Student: The target is RbcX, a RuBisCO chaperone from Cyanophyceae, with this sequence: MDLKQITKDTSKTLISYLTYQALRVVMAQLDETEPKRAYWLRQFSGLHSIQDSETYLQALFREEQRLAFRILTVREHIAEQIADYLPELLRTGIKQSNLQQRTQQLERMTQLDPTTPSSHPEQESSSDPEA

The starting minibinder is: DEDFDEEEWEELDDEMEGAGLALDKKVVKNFRKEKKFYKELMKESKDDDDDDDDAEKMIKIVEKIIKAIEKESKKMKMNEKLKKKKKKKKKQ

Modelled complex:
Amino acid sequence: MDLKQITKDTSKTLISYLTYQALRVVMAQLDETEPKRAYWLRQFSGLHSIQDSETYLQALFREEQRLAFRILTVREHIAEQIADYLPELLRTGIKQSNLQQRTQQLERMTQLDPTTPSSHPEQESSSDPEA
Amino acid sequence: DEDFDEEEWEELDDEMEGAGLALDKKVVKNFRKEKKFYKELMKESKDDDDDDDDAEKMIKIVEKIIKAIEKESKKMKMNEKLKKKKKKKKKQ
């Protein structure tokens, strides 16, 4: 048994935990702003187990790309909030996992459906939506 | 359509909370395995000072991570109990 394998297993499980926490944050936001999408996301989460976060995210990217990107962003923010507790190796692992998810999604968009009309691939422009 | 089945909504919420608590337990279990490994490494390492120092640092970090995760898990459970009590009191 070696330290690198144990650290890899811990990083994988931590990534799933942080993905779940990010899902809870996004779900709570949708409850207030877009309850129809919050309900849909709950149904989606009943069909796809968050305990396998990579498979969950890949499935979510296929159906609601913007929510999947939001979860990745929130997951990284949560990791930064607890950075005092994370070993640097685990923190880097989360950033690498996010990069791989973003890269895999970009490759899927160009390979599987090169003419996909995306809903909103850009971030919010500038103005705050106040309400 | 857009009809919200409130009983389904609540069941889906309960299922997600259960999955989240299971993830909390799994994460803590894995960090406890990592901590145990570092402790065993320190026992069997006798004159490799770099390994002992790194293992001790990792034990302290893992303990802090476990405490943080358990604190957040307790907050989630407390928040859920308050949400259920509030629901009961408002609906009389």

Every structure and binding outcome here is a computational prediction, and none comes from an assay.

If you tried p.Glu2Pro + p.Asp13Thr in the binder, what outcome would you anticipate?

Tutor: A predicted decline in binding. Binder Asp13 forms a salt bridge with target Arg42, while Glu2, in the opening loop, has no steady partner. Neutral threonine cannot keep that charge pairing, a plausible cause, though the variant has no reliable placement to inspect. The starting design remains the baseline.

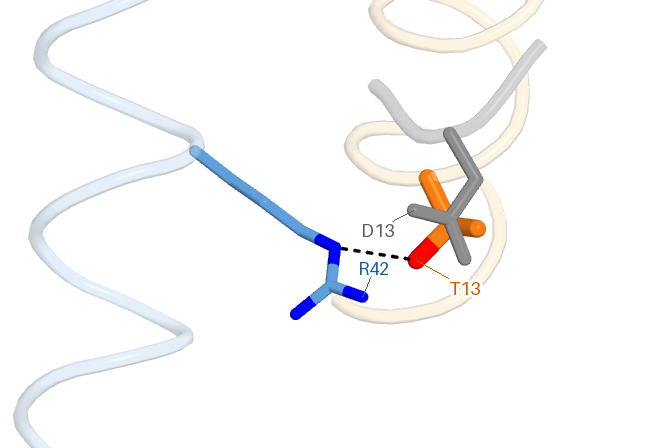
Binder p.Asp13Thr beside target Arg42, with the old side chain gray, the new one orange and target residues blue. In every panel, a dashed line is a polar contact in that particular model; the text goes by what most predictions agree on, which may be fewer bonds.

Student: Predict the effect of p.Phe37Tyr + p.Ile65Val on complex formation.

Tutor: It is predicted to be essentially unaffected. In the binder's first helix, Tyr37 keeps phenylalanine's contacts with target Leu3 and Ile6, exchanging Met1 for Asp2. In the second helix, Val65 still meets target Leu86 and adds Tyr85. These conservative swaps seem to preserve the packing, and neither is kept.

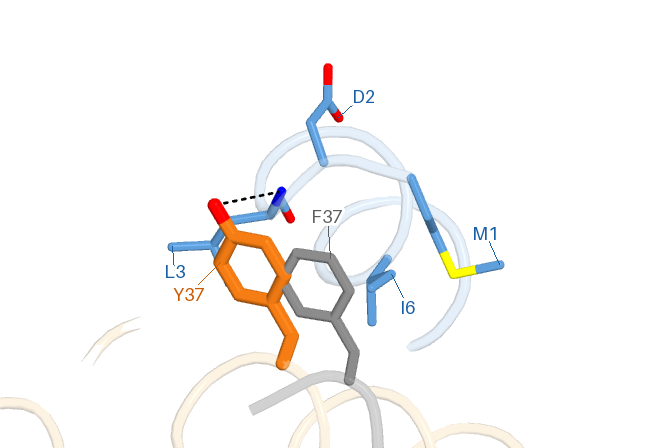
Binder p.Phe37Tyr with target Met1, Asp2, Leu3 and Ile6.

Student: Sort p.Leu12Glu + p.Met16Phe: stronger binder, weaker binder or no change?

Tutor: Weaker, by prediction, so both are dropped. Binder Leu12 rests against target Arg42 and Gln43, and Met16 against target Leu23, Met27 and Ser45. The variant cannot be placed with confidence. Glutamate may sacrifice nonpolar packing, or a rigid ring may fit poorly where flexible methionine sits.

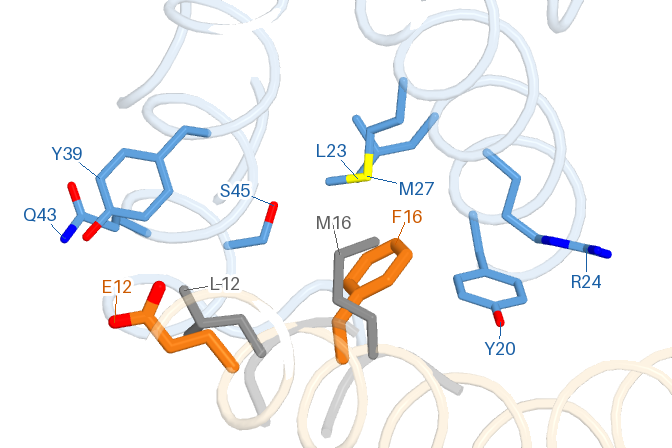
Binder p.Leu12Glu + p.Met16Phe amid target Tyr20, Leu23, Met27, Gln43 and Ser45.

Student: Would p.Lys26Ile + p.Val27Ala hurt the binder's grip?

Tutor: Yes, it is expected to weaken, and the baseline stands. Binder Val27 nestles against target Thr13 and Tyr17, while Lys26 only grazes target Thr13 and Gln51. Alanine could leave a gap, but without a trustworthy pose that is an inference.

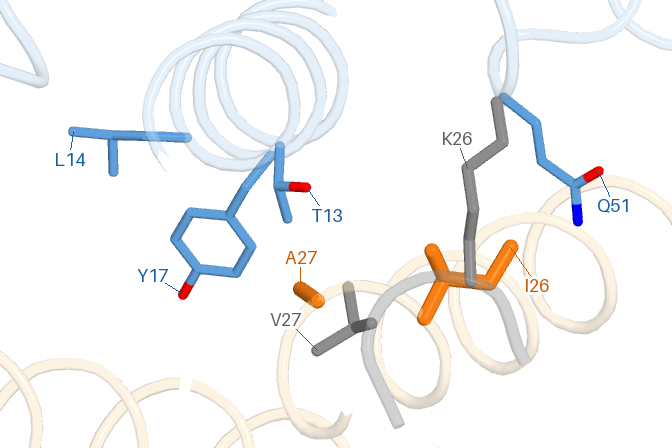
Binder p.Lys26Ile + p.Val27Ala near target Thr13, Leu14, Tyr17 and Gln51.

Student: Tighter or looser after p.Asp3Asn + p.Val27Leu?

Tutor: Neither, in the prediction, though an uncertain pose leaves room for doubt. Binder Asp3 only brushes target Tyr39, and leucine may retain enough nonpolar bulk to replace Val27 against target Thr13 and Tyr17. Neither mutation is adopted.

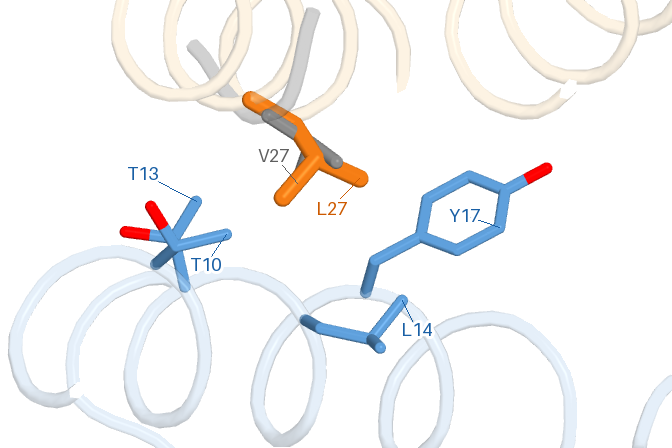
Binder p.Val27Leu with target Thr10, Thr13, Leu14 and Tyr17.

Student: How's binding affected by p.Glu8Arg + p.Leu12Phe + p.Ala19Ser + p.Ile61Val?

Tutor: Negatively, the prediction says, so all are discarded. Binder Glu8 hydrogen-bonds to target Tyr39 and Gln43, and Leu12 lies against target Arg42; Ala19 and Ile61 are peripheral. Arginine reverses the charge near Arg42 and phenylalanine adds bulk, but no dependable pose emerges to show which matters.

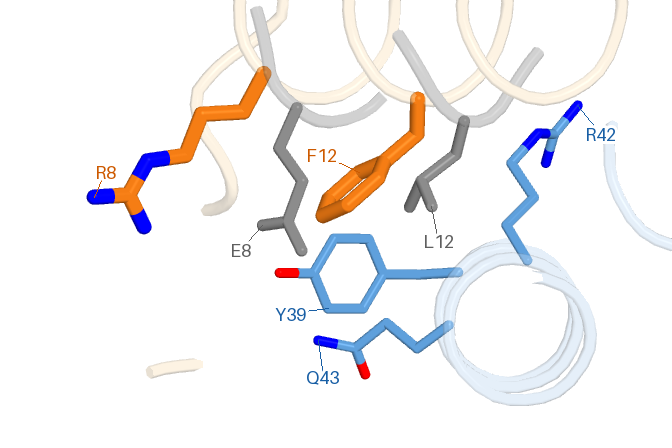
Binder p.Glu8Arg + p.Leu12Phe beside target Tyr39, Arg42 and Gln43.

Student: What would you anticipate from p.Met16Ile + p.Lys87Arg?

Tutor: A predicted improvement, and this becomes the baseline. Binder Ile16 keeps target Met27 and Ser45, loses Leu23, adds Arg42, and leans on Tyr20 where methionine has a backbone hydrogen bond. Binder Ala19 settles against target Gln51, while binder Glu8 loses its bond to target Gln43. A compact, branched side chain may suit this partly nonpolar patch. Position 87 has no steady contact either way, though its contribution is untested alone.

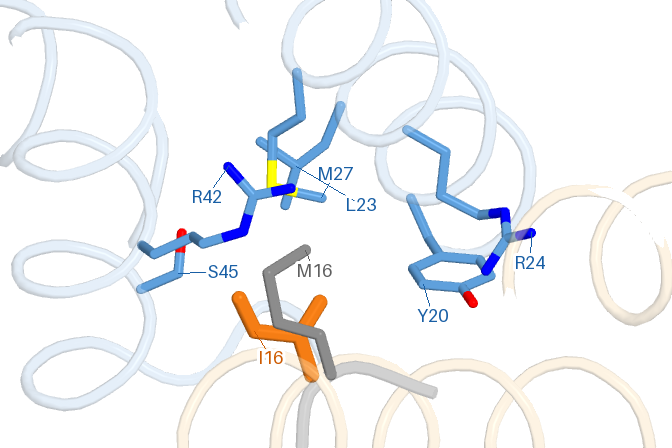
Binder p.Met16Ile among target Tyr20, Leu23, Met27, Arg42 and Ser45.

Student: What do you predict for complex formation with p.Asn30Tyr + p.Ile61Leu?

Tutor: It is predicted to be disfavoured, so the baseline holds. Binder Asn30 touches target Thr10 and hydrogen-bonds to Thr13, while binder Ile61 sits against target Tyr85. A large ring might disrupt the polar contact, or leucine might fit differently; the modelled complex is too uncertain to say.

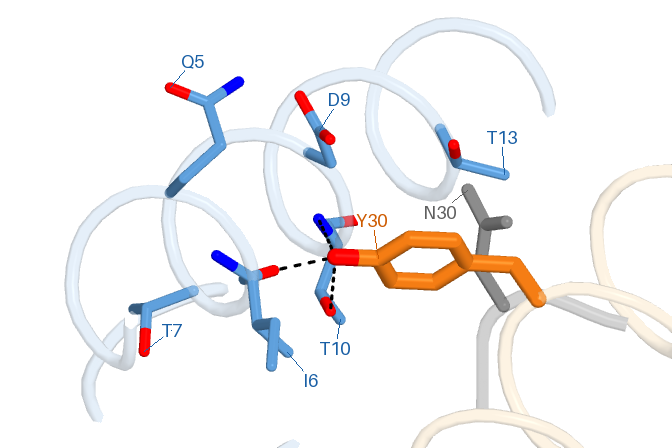
Binder p.Asn30Tyr near target Ile6, Asp9, Thr10 and Thr13.

Student: Which bin for p.Phe4Ala + p.Asp5Glu: stronger, weaker or unchanged?

Tutor: Weaker, as computed, and neither is retained. In the binder's loop, Phe4 covers target Pro35, Lys36 and Tyr39, whereas Asp5 only skims Tyr39. Alanine removes most of that nonpolar surface, a likely cost, although the variant finds no convincing pose.

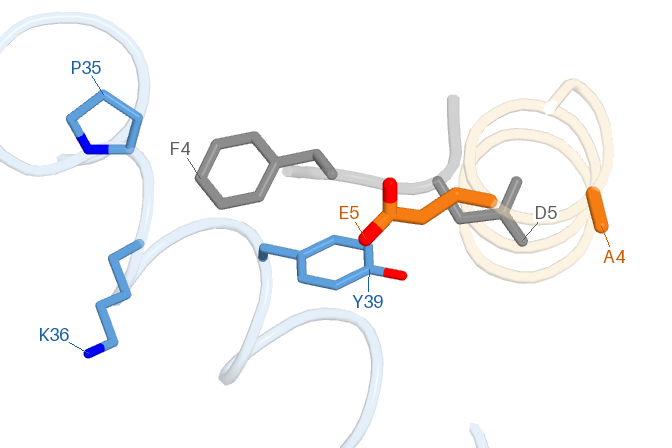
Binder p.Phe4Ala + p.Asp5Glu, laid onto the baseline's pose, with target Pro35, Lys36 and Tyr39.

Student: Would p.Phe4Ile + p.Trp9Val hurt the grip?

Tutor: No, predicted binding holds steady, and the baseline stays. Binder Ile4 still covers target Pro35, Lys36 and Tyr39, and Val9 meets target Tyr39 and Arg42 as tryptophan does. Binder Glu8 regains its bond to target Gln43. Aromatic rings seem dispensable here, though opposing effects could be cancelling.

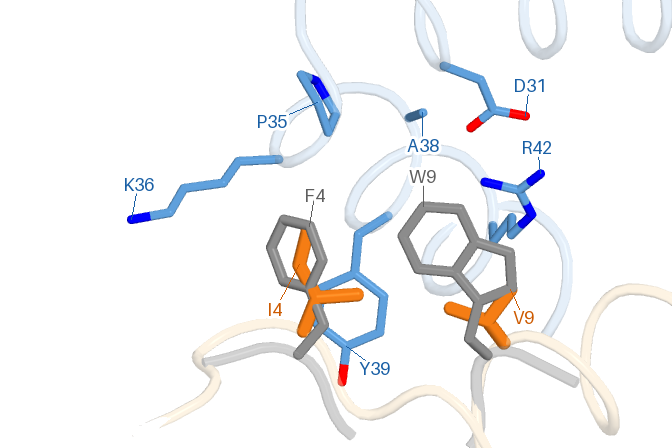
Binder p.Phe4Ile + p.Trp9Val with target Pro35, Lys36, Tyr39 and Arg42.

Student: Is binding tighter or looser with p.Met76Asn + p.Asn79Asp?

Tutor: Tighter, according to the prediction, and both carry forward. On the binder's second helix, Met76 simply lies against target Arg24; Asn76 keeps that contact and adds a hydrogen bond, its amide being a natural acceptor for arginine. Position 79 has no steady partner before or after, but its new negative charge could also contribute.

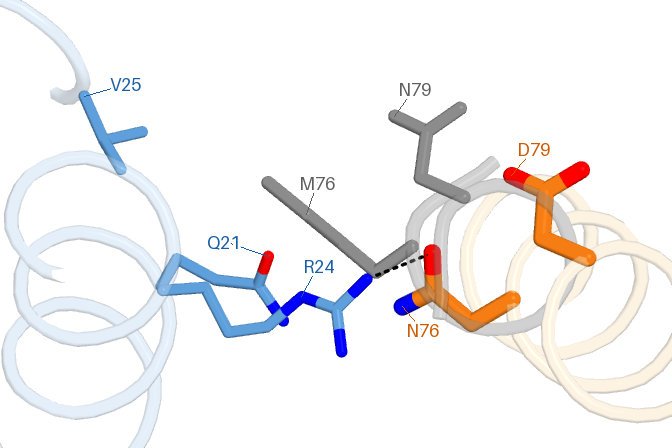
Binder p.Met76Asn + p.Asn79Asp near target Gln21, Arg24 and Val25.

Student: How does p.Lys26Phe + p.Glu34Phe affect binding?

Tutor: Negatively, in the model, so both are set aside. Binder Phe26 still touches target Thr13. Phe34 keeps target Ile6 and Thr10 but lacks glutamate's hydrogen bond to Thr7. Binder Leu23, Val27 and Asn30 lose contacts with target Gln51, Leu14 and Thr10, respectively. Despite gains elsewhere, including a salt bridge from binder Glu72 to target Arg24, the rings may unsettle the first helix's fit.

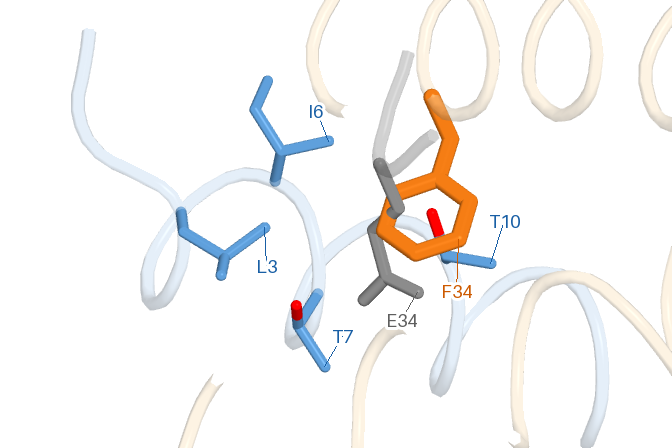
Binder p.Glu34Phe with target Leu3, Ile6, Thr7 and Thr10.

Student: What outcome would you expect from p.Asp5Ser + p.Glu8Asp + p.Gly20Pro + p.Lys26Arg?

Tutor: A large predicted decline, with no credible pose, so none is kept. Binder Gly20 lies within the first helix, close to target Tyr20, and proline there could kink the backbone. Shortening binder Glu8 could also break its bond to target Tyr39. Effects at binder Asp5, near that tyrosine, and Lys26, against target Thr13, cannot be separated out.

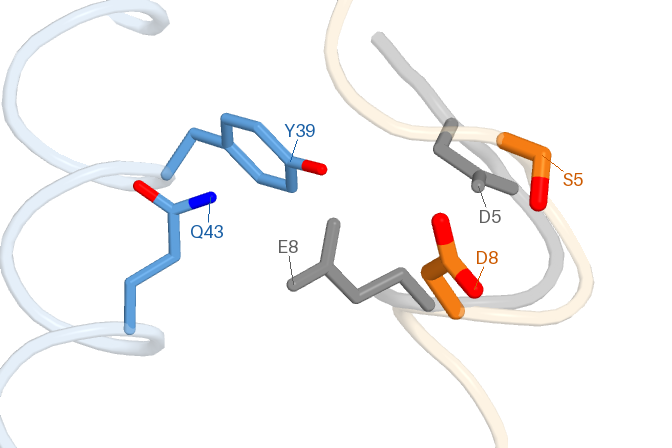
Binder p.Asp5Ser + p.Glu8Asp, laid onto the baseline's pose, beside target Tyr39 and Gln43.

Student: Predict how p.Asp5Leu + p.Asn30Lys changes complex formation.

Tutor: It is predicted to be strongly disfavoured, and the baseline is unchanged. Lysine may forfeit binder Asn30's hydrogen bond to target Thr13, while leucine removes a charge from the loop near target Tyr39. With no reliable pose, these contacts don't explain so large a drop.

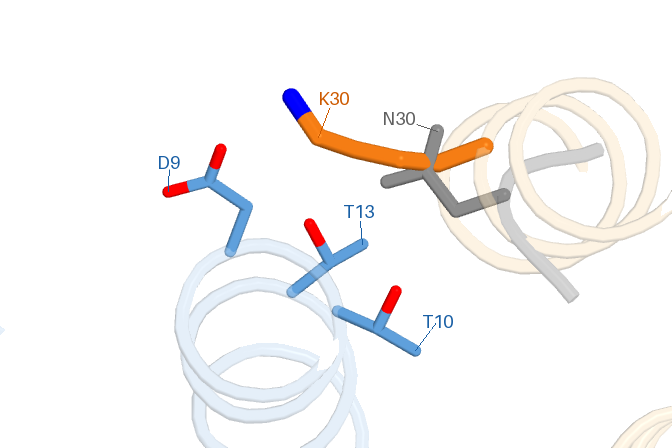
Binder p.Asn30Lys near target Asp9, Thr10 and Thr13.

Student: Stronger, weaker or no change for p.Phe4Ile + p.Glu34Leu?

Tutor: A stronger predicted binder, which becomes the baseline. Binder Ile4 preserves the contacts with target Pro35, Lys36 and Tyr39, and binder Asp5 gains a backbone hydrogen bond to Tyr39. Leu34 gives up target Thr7 and Thr10 but keeps Ile6, a good nonpolar match. Since Leu34 also lacks the Thr7 bond, losing it probably doesn't by itself explain the earlier Phe34 variant. Neither mutation is tested alone.

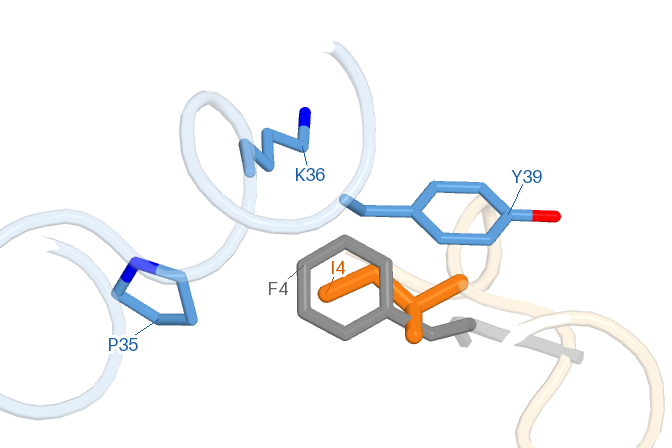
Binder p.Phe4Ile with target Pro35, Lys36 and Tyr39.

Student: Would p.Asp3Gly + p.Asn30Arg + p.Phe37Ala + p.Leu41Met hurt the grip?

Tutor: No, it is predicted to improve, and all join the baseline. Binder Arg30 replaces the hydrogen bond to target Thr13 with packing, retains Thr10 and forms a salt bridge with Asp9. Gly3 loses a salt bridge to target Lys36, Ala37 trades target Leu3 and Ile6 for Met1, and Met41 grazes target Leu3 and Gln96. Binder Lys33 and Glu40 now reach target Ile6 and Met1, and binder Lys83 no longer sits near the like-charged target Arg42. Arginine's reach and broad charged tip may help, but the credit is shared, and the Lys30 variant suggests positive charge is no guarantee.

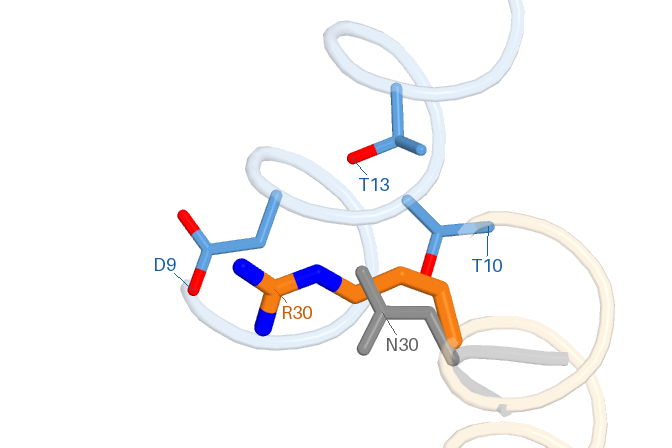
Binder p.Asn30Arg with target Asp9, Thr10 and Thr13.

Student: Tighter or looser following p.Ala19Ser + p.Met58Asn?

Tutor: Neither, really, as modelled, so they are not kept. Binder Ser19 hydrogen-bonds to target Gln51, which alanine only brushes. Asn58 loses methionine's packing against target Leu89 and Thr92 and just skims Pro87. The polar gain may offset the nonpolar loss.

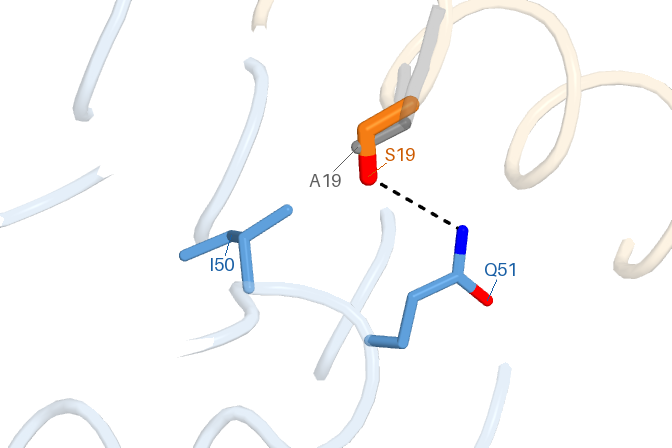
Binder p.Ala19Ser beside target Ile50 and Gln51.

Student: Which design is best overall?

Tutor: The one carrying p.Asp3Gly + p.Phe4Ile + p.Met16Ile + p.Asn30Arg + p.Glu34Leu + p.Phe37Ala + p.Leu41Met + p.Met76Asn + p.Asn79Asp + p.Lys87Arg. It is predicted to bind far better than the start, with a confidently modelled interface.

Its sequence is: DEGIDEEEWEELDDEIEGAGLALDKKVVKRFRKLKKAYKEMMKESKDDDDDDDDAEKMIKIVEKIIKAIEKESKKNKMDEKLKKKKRKKKKQ

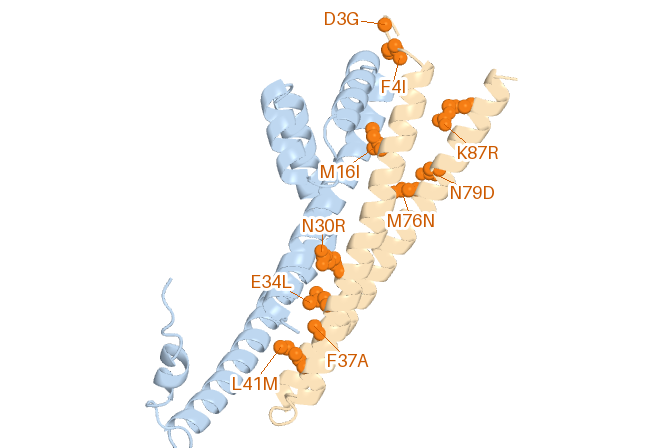
The final complex, with the target pale blue, the binder pale orange and side chains that differ from the start as orange spheres.

Student: So what does this target want from a binder?

Tutor: The predictions favor a long, unbroken helix lined with mostly medium-sized nonpolar side chains. Binder Ile4 covers target Pro35 and Tyr39, Trp9 and Leu12 meet Arg42, and Ile16 meets Met27. Further along, binder Leu23, Val27, Phe31 and Leu34 follow target Tyr20, Tyr17, Leu14 and Ile6. From the second helix, binder Met58, Ile61, Ile65 and Ile69 add packing against target Leu89, Tyr85 and Tyr17.

They also favor well-matched polar partners: binder Glu8 for target Tyr39, Asp13 for Arg42, Arg30 for Asp9 and Asn76 for Arg24.

They lean against alanine at binder positions 4 and 27, glutamate at 12, losing the acid at 13, tyrosine or lysine at 30, phenylalanine at 12, 16, 26 or 34, and proline within the helix. Every variant combines mutations, so each of these single-position preferences remains an inference.